# Recognition of a DUF5675 protein by a helical minibinder

A binder that covers nonpolar side chains must also accommodate the polar groups it shields from water. This site on a DUF5675 domain-containing protein from Prevotellaceae posed both problems: its strands displayed leucine, isoleucine and aromatic rings, while its loops presented histidines, an asparagine and exposed backbone.

Target sequence: MEIVIDRFGSYHHAVSGRLLIDGQHVCDTLEEDVHCLPEGEYALQRNSKLALPYYIRLADVDSGVDSCVDSRVNSRVSFSRGNGIHGWRNHCIIVGECLHLGFLIHSEECYDLLIARIRMQFVRHHAVVVKISRSPDFLEVA

Starting binder, 71 residues: GEEELEEYLKTIKEIIEKAMKEGTKEDLKEIIAQFIRILKEEFGMPEEELKKEEEEFKEVVKEYEKLKERQ

In silico complex, binder last:
């Protein structure tokens, strides 16, 4: 399975994207600009004991932090529901339906549908790859 | 500045109206919470003004509930 997140704009530190599965638009995304993963290709991981069980591992935890500053820095970027401000600040990719640049609706429904599709891949022992890109028409508003 | 705040308030009003039509009660509450955060953290709105905005948004949620009851 290939998940593509194509970032198309930002509004007050909220970065909006489209999420495609194998080329089909499934839902939209929201990320905080300061916690955006670099554009690139990432393997999706699963840990069913976590509250947010599907995530990208931050490979470079020690390079972004003096090792003594905060060892509690989140080492994962997880798919999440829109539970307000705290979802953004915990290195989450919030999923939903884009109502406006920087705002989502139907986040819980979109998350449940996305997770169901991802779960089936892990049950079948199929790899899930997340590709993160930026639209050439990216619109930055404030 | 004051012009940026006025533009933001206009934009948020438009987003809320659209959320009342297309979203759920929880979507509307989440959007309002994000709006209040931006007013406080980015525009530095005083607590007294934030409370006024919050009371106005309580009326918006009540209006949403009335609209959905008629559908």

All structures and binding effects described here were computed, not measured. At each step, a script made substitutions in the best design so far, called the template.

## Step 1: E30R

Per the model, E30R probably impaired recognition severely. Glu30, on the binder's second helix, had rested against target Asn83, whereas the variant could not be placed reliably. The longer, positive side chain may have been a poor match for this loop.

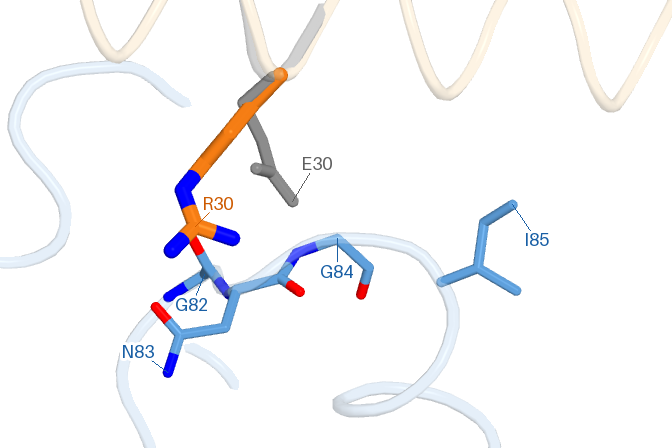
E30R overlaid on the template's pose near target Gly82, Asn83, Gly84 and Ile85, with the old side chain gray, the new orange and target residues blue. Only one of the repeated predictions is pictured each time, with dashes for its possible hydrogen bonds; the text follows the consensus of the predictions, so the two can differ.

## Step 2: I15Q

Consider I15Q, which greatly worsened predicted binding. Ile15, on the binder's first helix, had lain against the rings of target His100 and Phe103. With glutamine no convincing complex emerged, plausibly because an amide is costly to bury there.

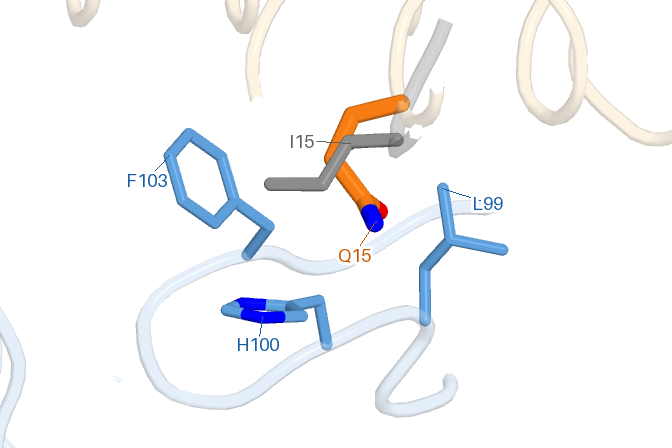
I15Q beside target Leu99, His100 and Phe103.

## Step 3: D27L

Following D27L, the modelled complex was far less stable. Asp27, on the second helix, had touched target Ile105 and His106 and hydrogen-bonded to the latter's backbone. A leucine side chain cannot make that bond, which may explain why the variant's placement became uncertain.

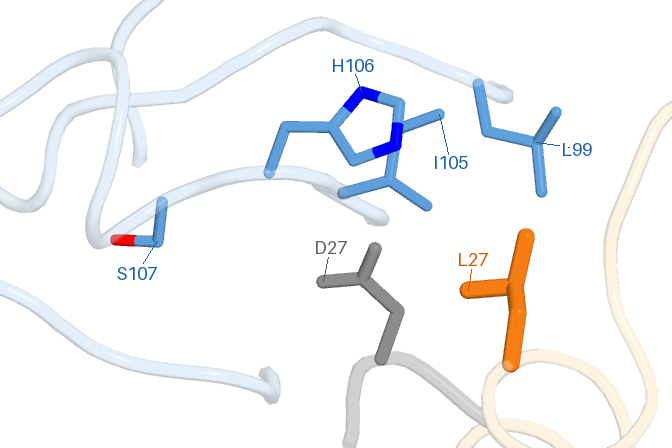
D27L beside target Ile105, His106 and Ser107.

## Step 4: I15T

The model indicated that I15T probably damaged recognition badly, and it offered no dependable binding geometry. Threonine is branched like isoleucine but smaller and more polar. Together with I15Q, this suggested that target His100 and Phe103 needed a substantial hydrocarbon partner.

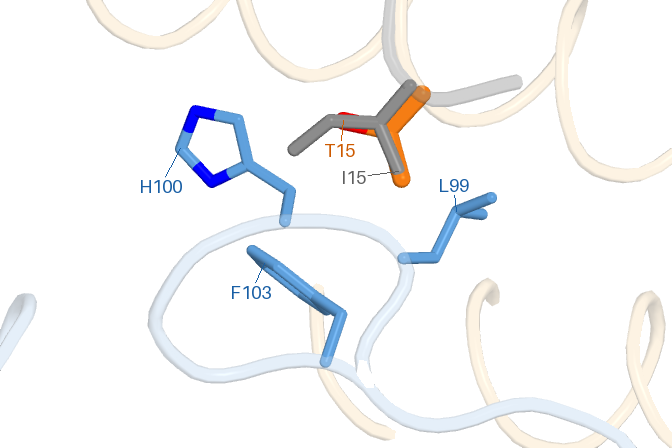
I15T beside target Leu99, His100 and Phe103.

## Step 5: R37L

Next came R37L, which greatly improved predicted binding. Arg37, on the second helix, had only grazed target Glu32, Ile85 and Trp88. Leucine settled against target His86, which also gained a hydrogen bond from binder Gln34. A compact nonpolar group apparently fitted this loop better than a flexible cation. The variant became the template.

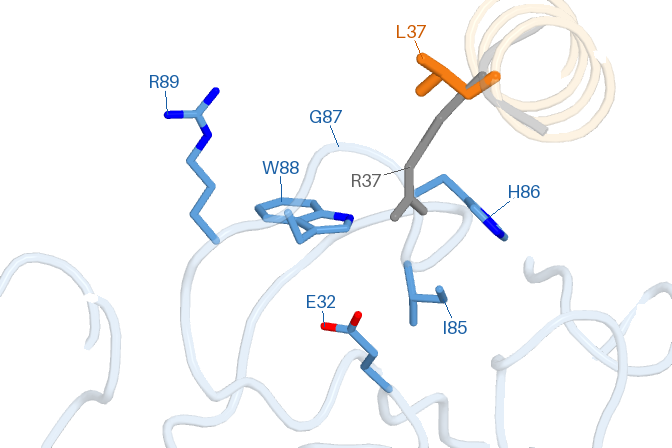
R37L near target Glu32, Ile85, His86 and Trp88.

## Step 6: E7A and E30G

After E7A and E30G, the computed complex was much less stable. Position 7, on the first helix, made no lasting target contact in either form, while Gly30 scarcely reached target Asn83. Binder Asp27 and Gln34 lost hydrogen bonds to target Asn83 and the His86 backbone, respectively. New contacts with target Arg89 and Gly102 evidently did not compensate.

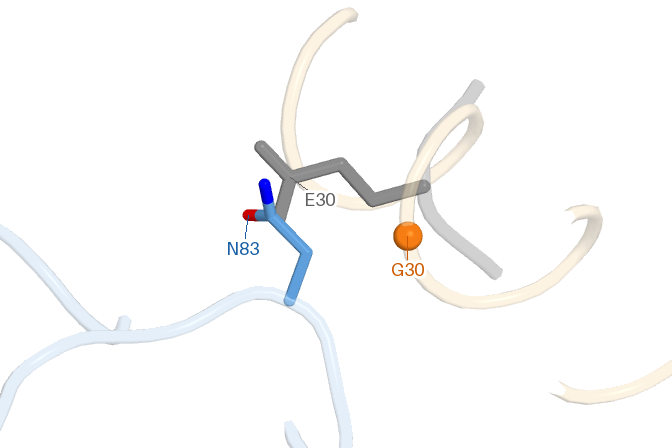
E30G, from the paired substitution, beside target Asn83.

## Step 7: E30G

By the model's estimate, E30G alone probably impaired recognition. Contact with target Asn83 again dwindled, and binder Gln34 traded its hydrogen bonds with target His86 for one to the Gly102 backbone. Glycine may also have loosened the helix. The milder loss implied that E7A had added a cost of its own, though not through direct contact.

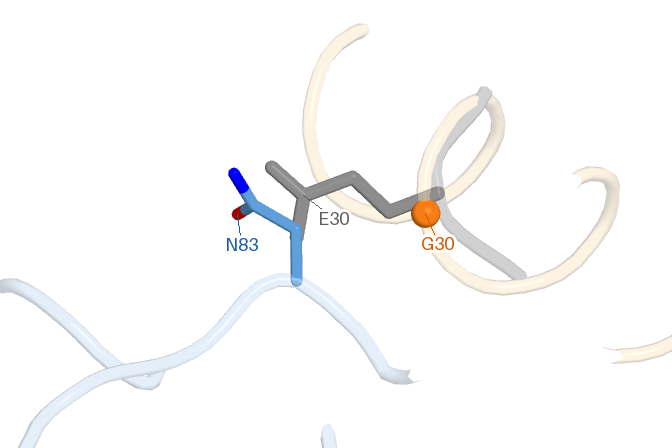
E30G beside target Asn83.

## Step 8: K51E

Take K51E, which left predicted binding about the same. Neither side chain engaged the target steadily from the third helix, which probably made the charge reversal tolerable, although binder Ile38 lost contact with target His12. The template was retained.

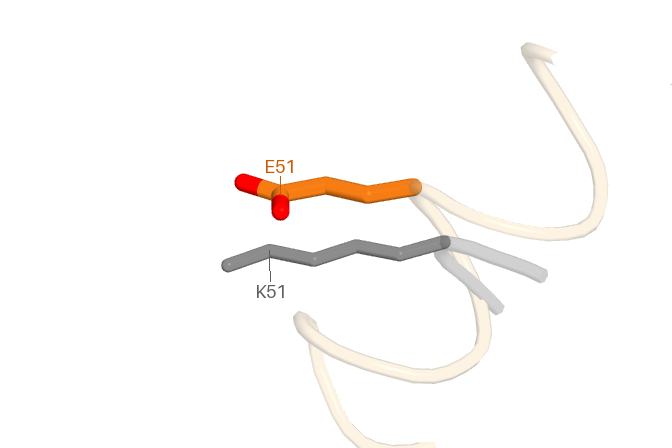
K51E, with no target residue close enough to draw.

## Step 9: A19L and I38L

Following A19L and I38L, the predicted complex was far less stable. On the first helix, Leu19 pressed against target Leu99, which alanine had merely brushed. On the second, Leu38 preserved contact with target His12 and His86. However, binder Gln34 lost contact with target Phe103 and a hydrogen bond to His86, and binder Glu42 lost its bond to target His12. Either change in shape could have disturbed the fit.

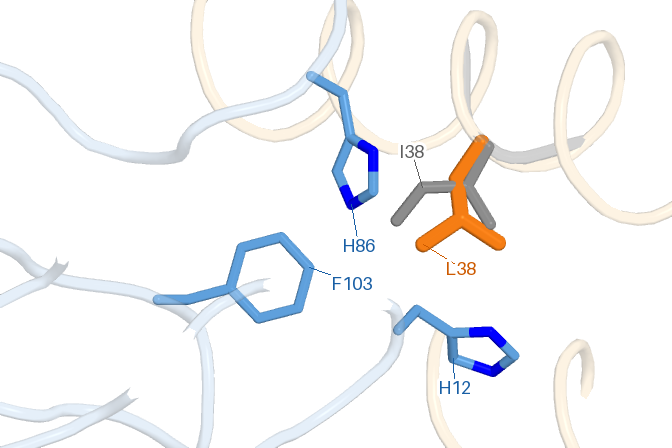
I38L among target His12, His86 and Phe103.

## Step 10: Y8F and F35L

Per the model, Y8F with F35L probably enhanced recognition. Phe8, on the first helix, kept tyrosine's contacts with target Tyr11 and His12, and the smaller Leu35, on the second, still met target Phe103. Binder Glu42 gained contact with target His13. Trimming these side chains may have eased packing, but neither substitution could be credited alone. Both entered the template.

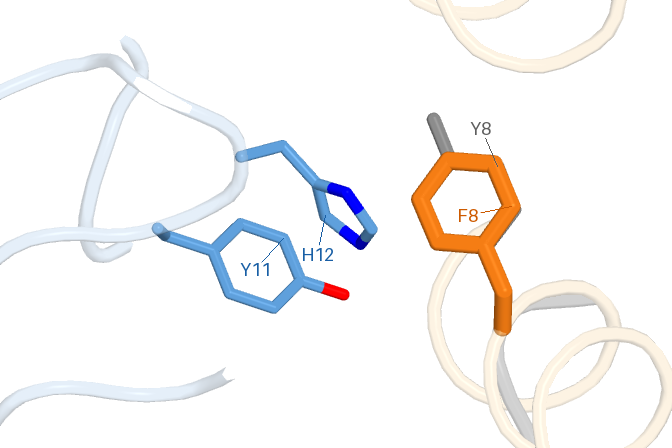
Y8F beside target Tyr11 and His12.

## Step 11: D27Q and E42D

Consider D27Q with E42D, which sharply worsened predicted binding. Gln27 still touched target Ile105 but lacked aspartate's hydrogen bonds to Asn83 and the His106 backbone. At the other end of the second helix, Asp42 kept a bond to target His12 but no longer reached His13 or His86. Side-chain length may have mattered at either position.

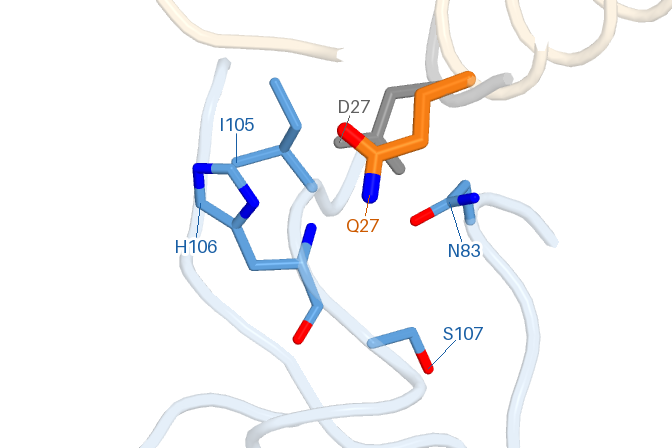
D27Q near target Asn83, Ile105 and His106.

## Step 12: K18I and I38N

With K18I and I38N, the modelled complex became much less stable. Ile18, on the first helix, met target Leu99 as lysine had. Asn38 gave up isoleucine's contact with target His86 and hardly reached His12. That lost packing was the likelier cause, although the substitutions were not separated.

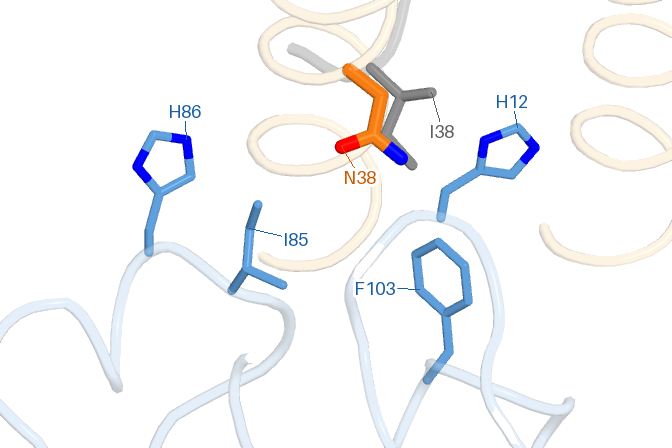
I38N among target His12, Ile85, His86 and Phe103.

## Step 13: G1S and E22R

According to the model, G1S with E22R probably left recognition intact. The binder's terminal residue stayed free of the target. On the first helix, Arg22 replaced a like-charge pairing with a salt bridge to target Glu97 and added a hydrogen bond to the Cys98 backbone. Competition from water may have limited their value, and neither substitution was kept.

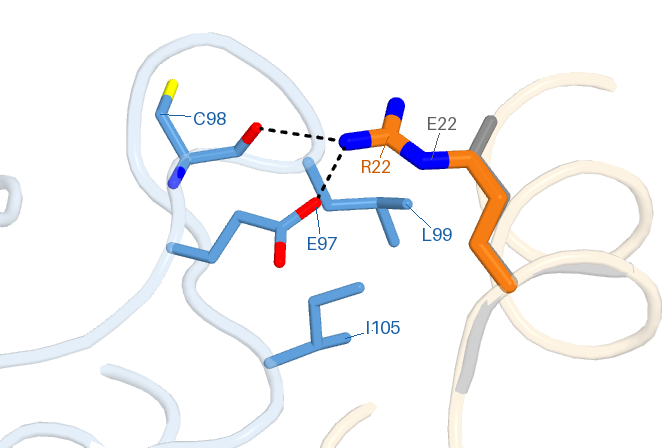
E22R near target Glu97, Cys98 and Leu99.

## Step 14: E22R and Q34D

Pairing E22R with Q34D tended to leave predicted binding alone. Arg22 again bridged to target Glu97. Asp34, midway along the second helix, lost glutamine's bond to the target Ile85 backbone but kept the bonds to His86 and the packing against Gly84, His86 and Phe103. These apparently sufficed, and the template was unchanged.

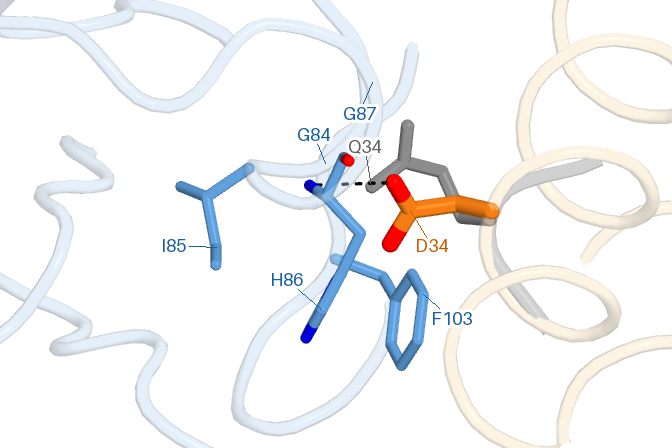
Q34D among target Gly84, Ile85, His86 and Phe103.

## Step 15: F8Y and K18L

Following F8Y and K18L, the computed complex was about equally stable. Either ring at position 8 met target Tyr11 and His12, and leucine replaced lysine against target Leu99. The hydroxyl and the charge thus seemed secondary to packing. Neither substitution was carried forward.

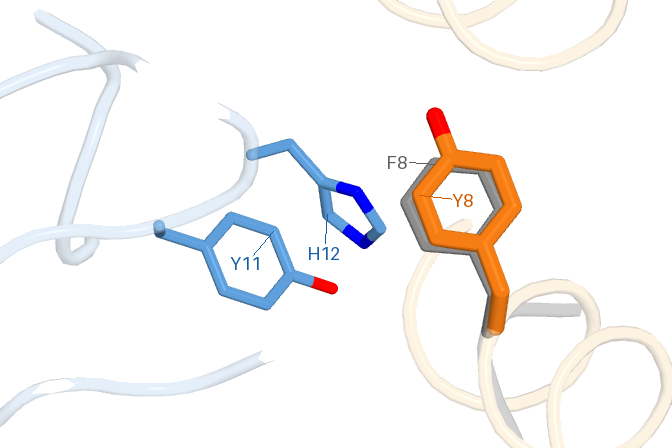
F8Y beside target Tyr11 and His12.

## Step 16: A19M

In the model, A19M probably weakened recognition. Methionine reached target Leu99 and Ile105, where alanine had only skimmed Leu99, but binder Glu42 lost contact with target His13. As may have happened with leucine, added bulk perhaps shifted the binder's seating.

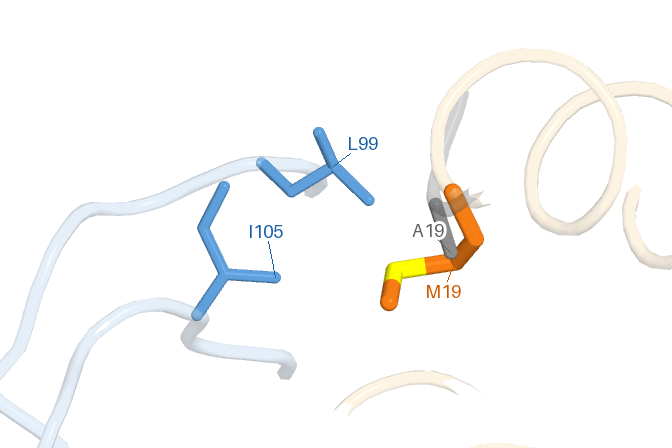
A19M beside target Leu99 and Ile105.

## Step 17: D27Y

Take D27Y, which made predicted binding much worse. Tyrosine lay against target Asn83, Ile105 and His106 and hydrogen-bonded to Glu109 and the backbone of Ser107 and Glu108. Aspartate's bonds to Asn83 and the His106 backbone were gone, however. Like leucine and glutamine before it, tyrosine appeared unable to stand in for a short carboxylate.

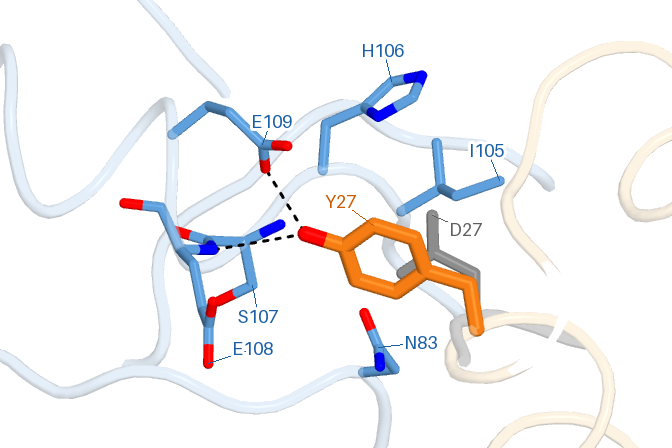
D27Y near target Asn83 and Ile105 through Glu109.

## Step 18: I15E and E30N

After I15E and E30N, the predicted complex was far less stable, and its geometry could not be trusted. Placing a charge where Ile15 had covered target His100 and Phe103 was a plausible cause, though replacing Glu30 beside target Asn83 may have contributed.

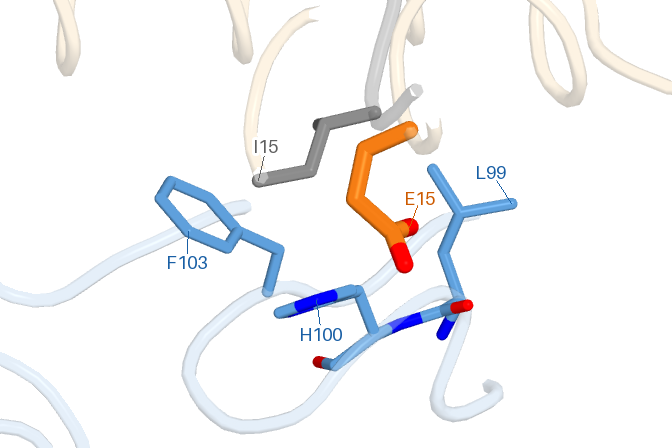
I15E overlaid on the template's pose near target Leu99, His100 and Phe103.

## Step 19: A19W

Per the model, A19W probably impaired recognition severely. Unlike alanine, tryptophan spread across target Leu99, His100, Phe103, Leu104 and Ile105. Despite some gains elsewhere, binder Thr11 and Lys18 lost contact with target Tyr11 and Leu99, respectively, and binder Asp27 lost its bond to target Asn83. The large ring may have acted as a wedge.

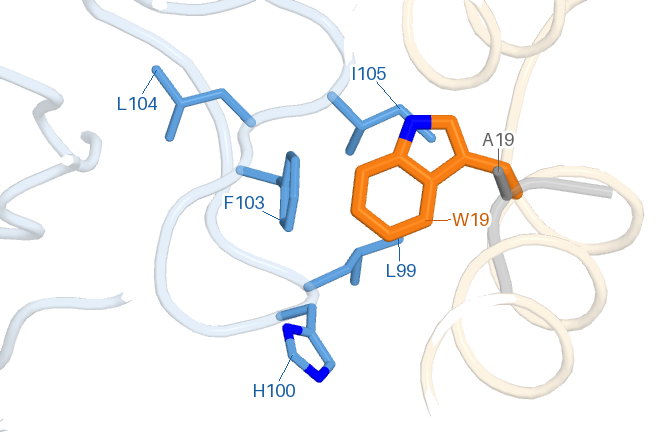
A19W among target Leu99, His100, Phe103, Leu104 and Ile105.

## The resulting design and the site's preferences

The best design, from step 10, carried Y8F, F35L and R37L. Its interface was modelled with confidence, and it was predicted to bind far better than the starting binder.

Final sequence: GEEELEEFLKTIKEIIEKAMKEGTKEDLKEIIAQLILILKEEFGMPEEELKKEEEEFKEVVKEYEKLKERQ

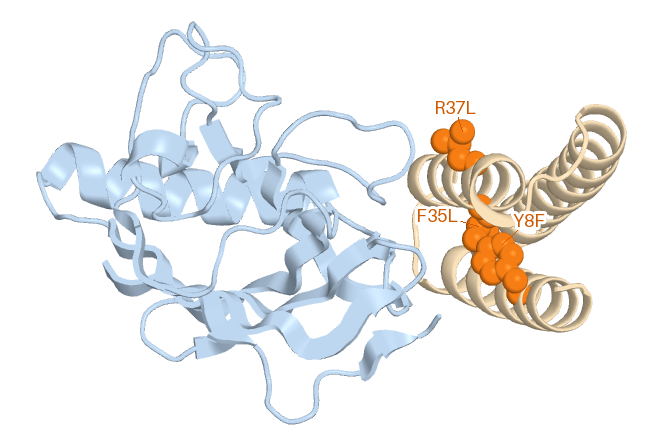
The final complex, with the target pale blue, the binder pale orange and side chains that differ from the start as orange spheres.

The predictions favored nonpolar side chains against the target's rings: binder Ile15, Ile31 and Leu35 around target Phe103, binder Leu37 and Ile38 against target His86, and an aromatic residue at position 8 beside target Tyr11 and His12. They also favored polar groups of suitable reach. Asp27 served the target's Asn83 and His106 backbone, Glu30 its Asn83, glutamine or aspartate at position 34 its His86, and Glu42 its His12 and His86.

Binder positions 22 and 51 appeared to tolerate charge reversal. The predictions argued against polarity at 15 and probably 38, replacement of Asp27, glycine or arginine at 30, and bulky residues in place of Ala19. At positions 19 and 27, larger side chains touched more of the target yet lowered predicted binding, apparently at the expense of interactions already in place.